# Side-chain swaps in a minibinder for a Salvia pentatricopeptide repeat protein

The target is the Salvia pentatricopeptide repeat-containing protein At3g22470, mitochondrial-like, possibly a single domain of it.

Target sequence: MDKARNIFQLAVKSGIKPDITSYNSLMNGYCKMGRIDEVCRLFTMIHANGLECGVISYNIMVETLFRHGRCEEGLKLFKEMEALQVYPDTTTYGILLHGLFNAHRIDEALSMLYTMENKGCLPDVVIYTILISALCGEGRIGEAKNLMVQMVIKGCLPDSVTCNIYVQALLKRSKMDDVILVLKEMTANHTSLASEIYLLSEPLPHHAHSADYH

Starting binder, 72 residues: DDLSDDELDKLSEEELEKASKKYFIAFIMIYILLSIDDDDISPEDKEKLIKAFKRPFKQYIRVRAKLIKKRQ

In silico complex, binder last:
Amino acid sequence: MDKARNIFQLAVKSGIKPDITSYNSLMNGYCKMGRIDEVCRLFTMIHANGLECGVISYNIMVETLFRHGRCEEGLKLFKEMEALQVYPDTTTYGILLHGLFNAHRIDEALSMLYTMENKGCLPDVVIYTILISALCGEGRIGEAKNLMVQMVIKGCLPDSVTCNIYVQALLKRSKMDDVILVLKEMTANHTSLASEIYLLSEPLPHHAHSADYH
Amino acid sequence: DDLSDDELDKLSEEELEKASKKYFIAFIMIYILLSIDDDDISPEDKEKLIKAFKRPFKQYIRVRAKLIKKRQ
């Protein structure tokens, strides 16, 4: 970091104007080092030097604020970026959701999922896994199940990380025998049972009007 | 997103095994959601889950078929 700072300062002295990428790179480095004062200073300098903060600049600053327990300032900055039409992306929502989870503000995190979808930013497996992990960690297993059901219904398939989190939560609630029985039954009768579910799920004939085109 | 047959044919055996495991885990999890404490799920959502089982199951079968062919 000190070497990168010196190179940055040398470029300025040499008449080379730092671009937004140079500011973002330093801010990210200071964020990882936990140097919040340096991140804030650089963030302020972007505007003072006639540059505009983009999504990356805001994401770094919001993440930095959450890492230091300054959640309300992070949320205020998120609202500011929306007001300035710097549109949040999936990374932005991931930072917000993880920050709210670490602050034990799970219900606000769940509300943010709705906001994310309403703004046309579709949640992926990573986003759902953050929320499912948070719910499982607080013992809210029924809510975690509902969220997994909704992610599947919306076409977002759970991965091994998501599944492991939920299964571990089931094991802690003395559901181990049920999980083991289900897995043994599925393994032993895998093709037959899956075929039975598949046949029950086939669409009506008009939806399968060219059943051979698969 | 699901891969085309041409894209699947280009995958290594190791990549196909990873894809096979991915789809297997997905349809097993849907089966678990349907099987354990299913009273918590509305009848409408149960129908949607049964329908959603179809895709990862089909993809698993496709990937297993490619693995068998590649191992010949």
């Amino acid at each position: 970091m000190d070497k990168a700072r010196n190179i940055f300062q040398l470029a300025v002295k040499s008449g080379i104007k730092p671009d937004i990428t140079s500011y973002n790179s330093l801010m990210n480095g200071y964020c990882k080092m936990g140097r919040i004062d340096e991140v804030c200073r650089l963030f302020t300098m972007i505007h003072a030097n006639g540059l505009e903060c983009g999504v990356i600049s805001y994401n770094i600053m919001v993440e930095t604020l959450f890492r230091h327990g300054r959640c309300e300032e992070g949320l205020k900055l998120f609202k500011e970026m929306e007001a300035l039409q710097v549109y949040p992306d999936t990374t932005t929502y991931g930072i917000l959701l993880h920050g709210l989870f670490n602050a034990h503000r799970i219900d606000e995190a769940l509300s943010m999922l709705y906001t994310m979808e309403n703004k046309g930013c579709l949640p992926d497996v990573v986003i759902y896994t953050i929320l499912i992990s948070a719910l499982c960690g607080e013992g809210r297993i029924g809510e975690a199940k509902n969220l997994m059901v909704q992610m599947v219904i919306k076409g977002c398939l759970p991965d091994s990380v998501t599944c492991n989190i939920y299964v571990q939560a089931l094991l802690k609630r003395s559901k181990m025998d049920d999980v083991i029985l289900v897995l043994k039954e599925m393994t032993a009768n895998h093709t037959s049972l899956a075929s039975e579910i598949y046949l029950l799920s086939e669409p009506l004939p008009h939806h399968a009007h060219s059943a051979d085109y698969h | 997103d699901d891969l085309s047959d041409d894209e699947l044919d280009k995958l290594s055996e190791e990549e196909l095994e990873k894809a096979s495991k991915k789809y297997f885990i997905a349809f097993i999890m849907i089966y678990i959601l349907l099987s354990i404490d299913d009273d918590d799920i509305s009848p409408e959502d149960k129908e949607k889950l049964i329908k959603a089982f179809k895709r990862p199951f089909k993809q698993y079968i496709r990937v297993r078929a490619k693995l068998i062919k590649k191992r010949q």

The site is a largely helical stretch of the target from Lys145 to Ser201, with a loop around Leu157. All residues numbered above 72 below belong to the target, and all swaps are in the binder. Every structure and binding outcome described here comes from computation, not experiment.

## Binder helices 2 and 3

The first mutant combines p.Met29Lys, p.Leu49Val and p.Lys51Ser, and its predicted binding is weaker than that of the starting design. It puts a charge in helix 2, while shortening a hydrophobic side chain and removing a charge in helix 3. Neither design can be placed reliably on the target, so contacts offer no explanation.

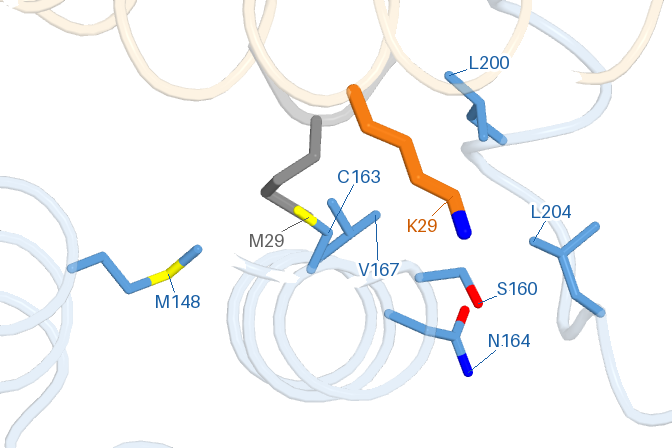
The p.Met29Lys swap near target Met148, Cys163 and Val167, with the old side chain gray, the new one orange and target residues blue. Throughout, dashed lines are the polar contacts of just the one model drawn; the text goes by what most predictions agree on, which may be fewer bonds.

Applied to the starting design, p.Phe24Val, p.Tyr31Leu and p.Lys48Arg are predicted to diminish binding. Helix 2 gives up aromatic rings, while helix 3 keeps its charge. The placement remains uncertain, and the starting design is retained.

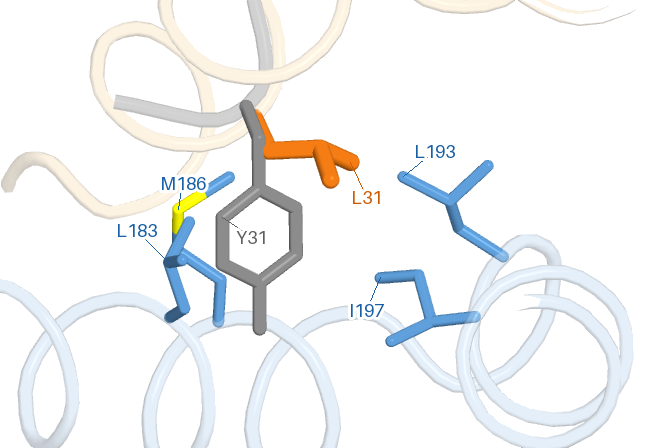
The p.Tyr31Leu swap near target Leu183, Met186 and Leu193, with the old binder overlaid on the new pose.

The helix 3 swaps p.Phe53Tyr, p.Phe57Lys and p.Lys58Arg bring a large predicted gain. The binder now takes a defined position, with Lys57 lying against target Leu193, while Tyr53 and Arg58 make no consistent contact. A more polar helix surface may favor one orientation over competing ones, though no single swap can be credited. This mutant becomes the best design so far, and all three swaps carry forward.

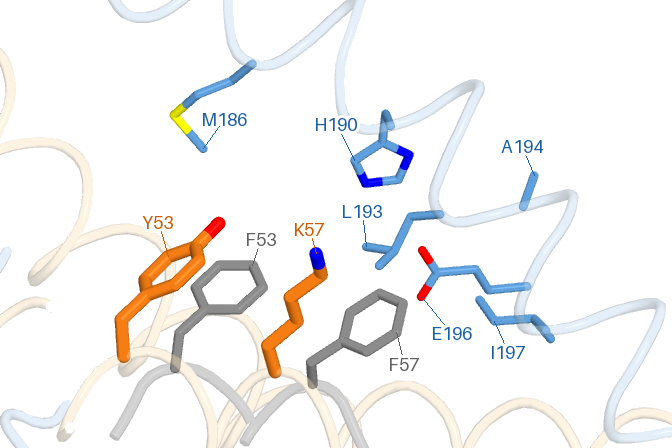
The p.Phe57Lys and p.Phe53Tyr swaps, drawn with target His190, Leu193 and Glu196.

## The hydrophobic face and its edges

Predicted binding is much weaker with p.Phe27Leu, p.Leu33Val and p.Arg55Gln. Binder Leu33 nestles among target Lys145, Met148, Val149 and Tyr166, whereas the shorter valine reaches only Lys145. Position 27 loses Leu193, position 55 loses a faint contact with Gly155 and Leu157, and binder Lys57 and Ile61 also leave Leu193. An underfilled hydrophobic patch at position 33 is one plausible cause, and the swaps are dropped.

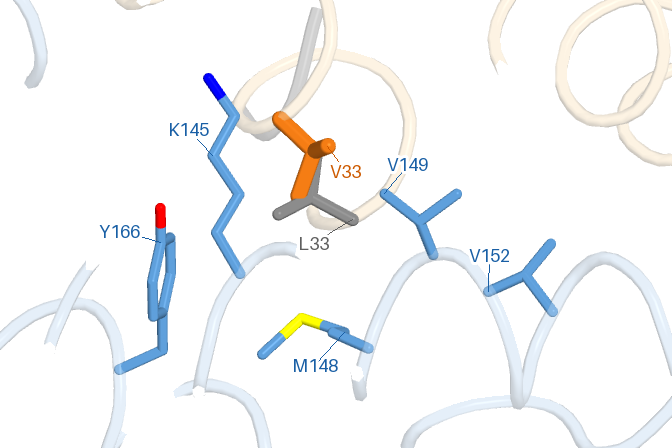
The p.Leu33Val swap among target Lys145, Met148, Val149 and Tyr166.

With p.Ile28Phe, p.Lys48Arg and p.Lys57Gln, predicted binding is essentially unchanged. The larger Phe28 adds target Val182 to the existing Met186 contact, Arg48 rests on Ile153 as lysine does, and Gln57 lets go of Leu193. The binder shifts, trading contacts at Leu157 and Ile197 for others at Leu170 and Val149. The contact made by Lys57 thus appears dispensable, but the mutant is not adopted.

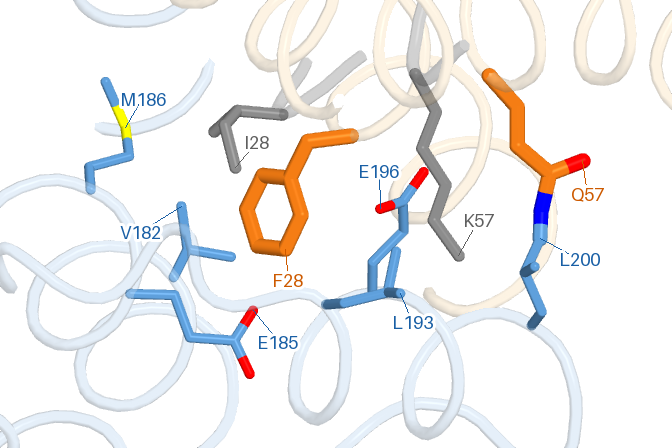
The p.Ile28Phe and p.Lys57Gln swaps, drawn with target Val182, Met186 and Leu193.

A large predicted loss follows p.Asp40Glu, p.Leu49Phe and p.Arg62Met. In the best design so far, Leu49 sits against target Val149 and Val152, while Asp40 only grazes Gly142 and Asn146, and Arg62 grazes Leu200. The mutant has no reliable placement and is set aside. A rigid ring may fit the valine pair less well than leucine does.

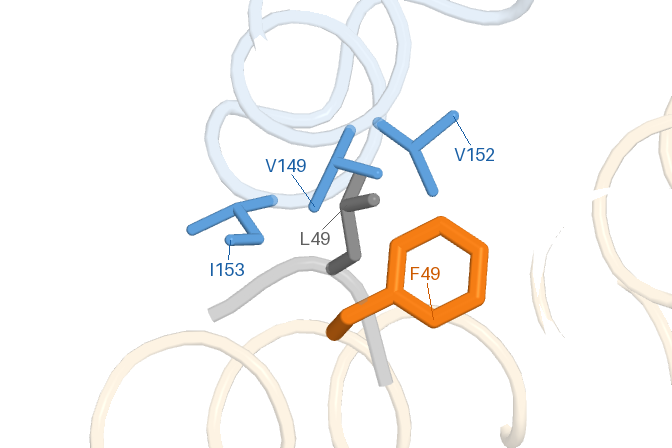
The p.Leu49Phe swap beside target Val149, Val152 and Ile153.

The swaps p.Ile32Met, p.Arg62Glu and p.Ile68Thr are expected to make little difference. Flexible Met32 settles against target Val167 and Val182, which isoleucine only brushes. Glu62 and Thr68 lose their contacts with Leu200 and Ser201, and the shifted binder gives up others at Leu157, Glu196 and Ile197. Gains and losses may cancel, and none of the swaps is kept.

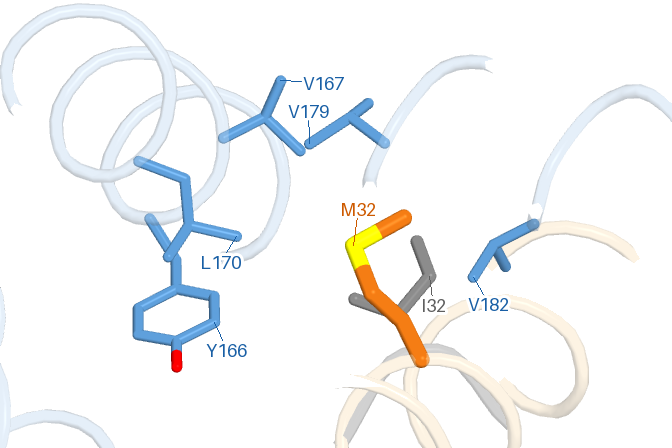
The p.Ile32Met swap near target Tyr166, Val167, Leu170 and Val182.

## The surfaces around target Glu185 and Val149

Together, p.Tyr31Lys, p.Lys57Asn and p.Arg64Phe are predicted to diminish binding sharply. Binder Tyr31 covers target Val182, Glu185 and Met186 and hydrogen-bonds to Glu185. Lysine forms a salt bridge with Glu185 but gives up that coverage. Helix 3 also loses its hold on Leu193, Glu196 and Ile197, despite new contacts around Val152 and Leu157. The salt bridge seems a poor exchange for the lost nonpolar contact, and the mutant is discarded.

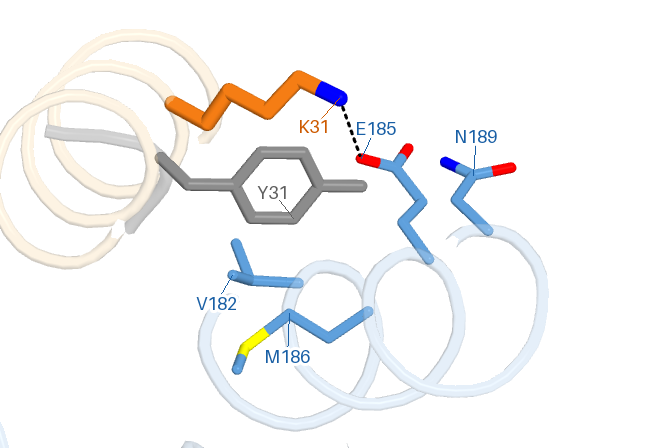
The p.Tyr31Lys swap facing target Val182, Glu185 and Met186.

For p.Tyr23Ala, p.Ile32Pro and p.Ala52Ile, predicted binding is far weaker. The binder no longer docks in a dependable way, and the swaps are not retained. Alanine removes the ring that lies on target Leu157, and isoleucine adds bulk beside Val152. Since methionine appears tolerated at position 32, any harm there probably reflects proline's disruption of the helix backbone.

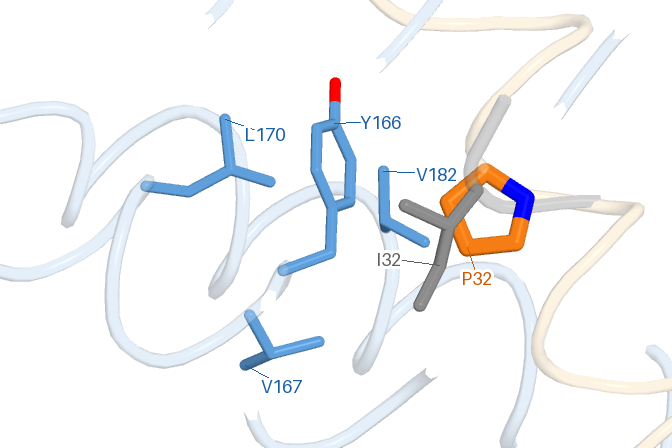
The p.Ile32Pro swap near target Tyr166, Val167 and Leu170, with the mutant overlaid on the earlier design's pose.

Combining p.Tyr31Asn, p.Lys48Leu and p.Leu49Tyr is expected to hurt greatly. The mutant's position on the target is unresolved, and it is passed over. Asparagine is probably too short to span Val182, Glu185 and Met186. Tyrosine brings a bulky, polar-tipped ring to Val149 and Val152, while Leu48 removes a charge beside Ile153.

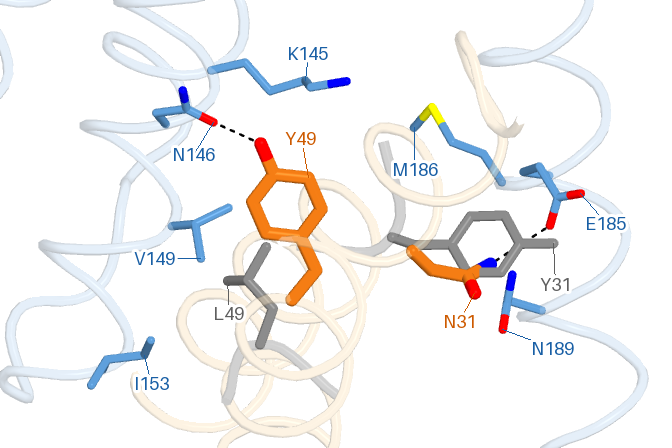
The p.Tyr31Asn and p.Leu49Tyr swaps, drawn with target Glu185, Met186, Val149 and Ile153.

The mutant carrying p.Phe24Asn, p.Leu33Phe and p.Lys48Arg shows a large predicted loss. It too lacks a trustworthy placement and is dropped. Phe24 has no consistent target contact to lose, and Arg48 already appears in a neutral mutant. Suspicion therefore falls on Phe33, which may overfill the patch at Met148, Val149 and Tyr166 that valine underfills, although an indirect effect of Asn24 remains possible.

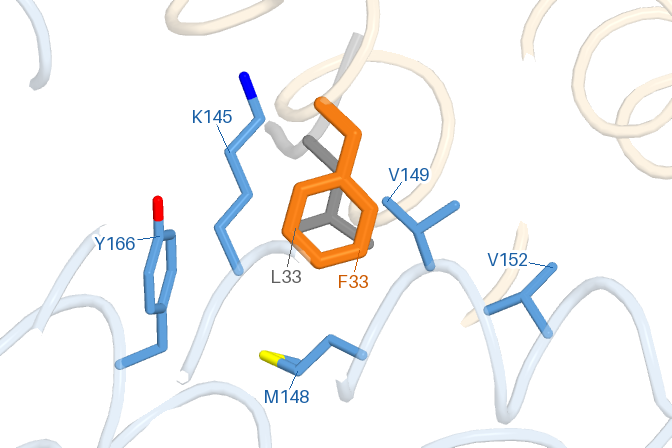
The p.Leu33Phe swap among target Met148, Val149, Val152 and Tyr166.

Binding is predicted to be much weaker after p.Asp45Asn, p.Leu49Gln and p.Lys57Thr. Binder Asp45, which hydrogen-bonds to target Gln150 and touches Ile153, loses its charge. Gln49 presents a polar amide to Val149 and Val152, and Thr57 shortens the side chain at Leu193. No clear pose emerges, and the mutant is rejected. Along with the earlier swaps at position 49, this suggests that leucine's shape and hydrophobicity both matter.

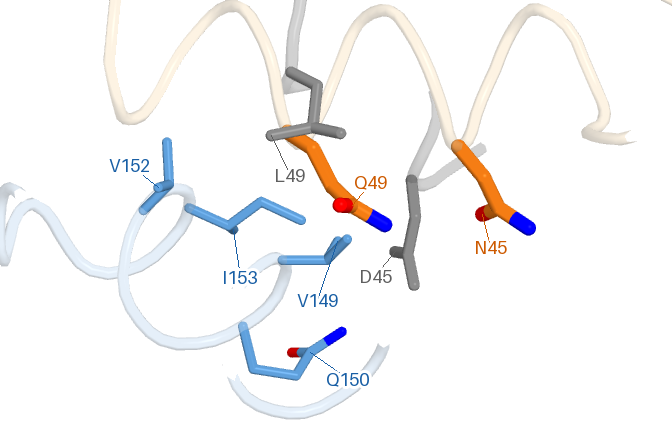
The p.Leu49Gln and p.Asp45Asn swaps near target Val149, Gln150 and Ile153, with the mutant overlaid on the earlier design's pose.

## Helix 2 near target Asp159 and His190

The helix 2 swaps p.Ile25Ser, p.Phe27Gln and p.Met29Gly are predicted to boost binding. Ser25 keeps target Asp159 and Ser160, polar neighbors that suit a hydroxyl, but loses Cys163. Gln27 leaves Leu193 and lightly touches Met186 and His190. Met29 presses against Met148, Pro158, Cys163 and Tyr166, whereas glycine merely skims that surface.

Elsewhere, binder Ile32 gains firm contact with Tyr166, Ile36 with Leu170, and Tyr60 with His190, although Ile36 loses a backbone hydrogen bond to Lys145. Less bulk may let helix 2 seat better as a whole. All three swaps carry forward in the new best design so far.

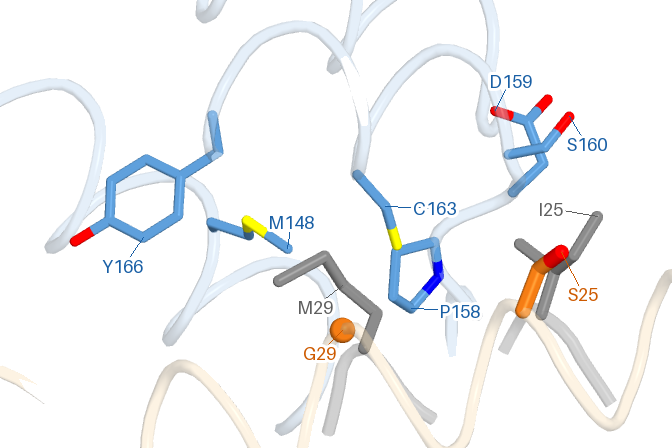
The p.Ile25Ser and p.Met29Gly swaps, drawn with target Met148, Asp159, Ser160 and Cys163.

Adding p.Phe24Leu, p.Ile30Pro and p.Asp40Ser produces a large predicted loss. Position 24 moves from target His190 to Leu193 and Glu196, and the salt bridge from Asp40 to Lys145 becomes a hydrogen bond from serine. Pro30 still touches Val152 but may distort the helix next to Gly29. The binder shifts, gaining contacts at Cys163 while Tyr23 leaves Leu157 and Ser25 leaves Asp159 and Ser160. These swaps are not kept.

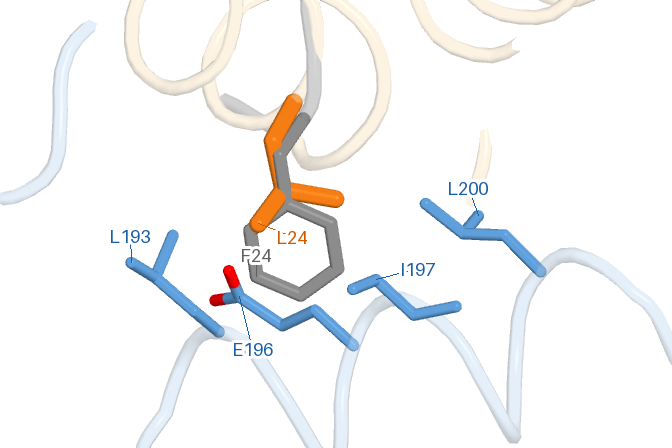
The p.Phe24Leu swap near target Leu193, Glu196 and Ile197, with the old binder overlaid on the new pose.

The combination of p.Ser25Thr, p.Tyr31Met and p.Asp45Glu is expected to hurt. Thr25 preserves serine's contacts, and Glu45 adds target Val149 and a hydrogen bond to Gln150. Met31, however, only brushes Met186 and lacks tyrosine's hydrogen bond to Glu185. The binder also loses its salt bridges from Asp37 to Lys175 and from Asp40 to Lys145, along with the Tyr60 contact at His190. Losing the tyrosine is a likely contributor, and the mutant is not adopted.

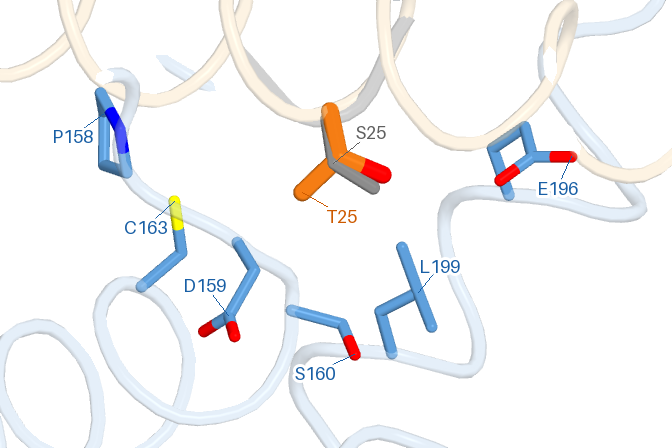
The p.Ser25Thr swap near target Asp159, Ser160 and Cys163, with the old binder overlaid on the new pose.

## The assembled interface

The best design overall carries p.Ile25Ser, p.Phe27Gln, p.Met29Gly, p.Phe53Tyr, p.Phe57Lys and p.Lys58Arg. Its predicted binding is far stronger than that of the starting design, and its interface is modelled with confidence.

Final binder: DDLSDDELDKLSEEELEKASKKYFSAQIGIYILLSIDDDDISPEDKEKLIKAYKRPKRQYIRVRAKLIKKRQ

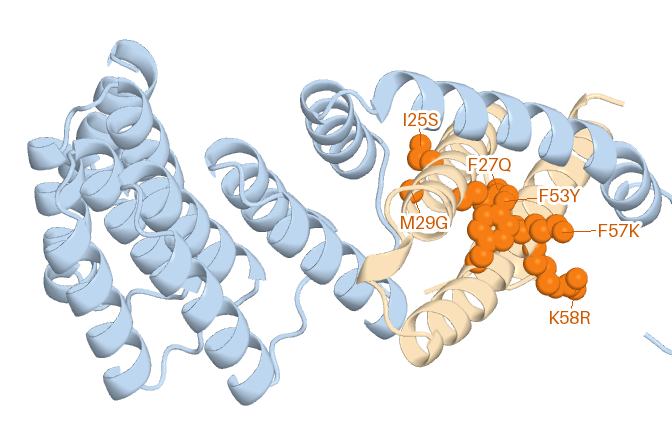
The final complex, with the target pale blue, the binder pale orange and side chains that differ from the start as orange spheres.

## What the target favors

The predictions favor a binder that covers the target's hydrophobic patches with closely sized side chains. Binder Leu33 suits Met148, Val149 and Tyr166, and Leu49 suits Val149 and Val152. Tyr31 supplies both a ring for Val182 and Met186 and a hydrogen bond to Glu185. Every mutant that replaces one of these three has weaker predicted binding, although each also carries other swaps.

Around this core, binder Tyr23 covers Leu157, Ile36 meets Leu170 and Val179, and Ile61 lies along Leu193 and Ile197. The acidic loop residues Asp37 and Asp40 complement the target's Arg173, Lys175 and Lys145. The predictions also favor, as groups, small residues at binder positions 25 and 29 with glutamine at 27, and side chains with polar tips at 53, 57 and 58. Positions 28 and 32 appear to accept other hydrophobic residues.

The changes to avoid, by these predictions, are proline within helix 2, smaller or aromatic replacements for Leu33 and Leu49, a polar residue at position 49, and loss of the tyrosine at position 31.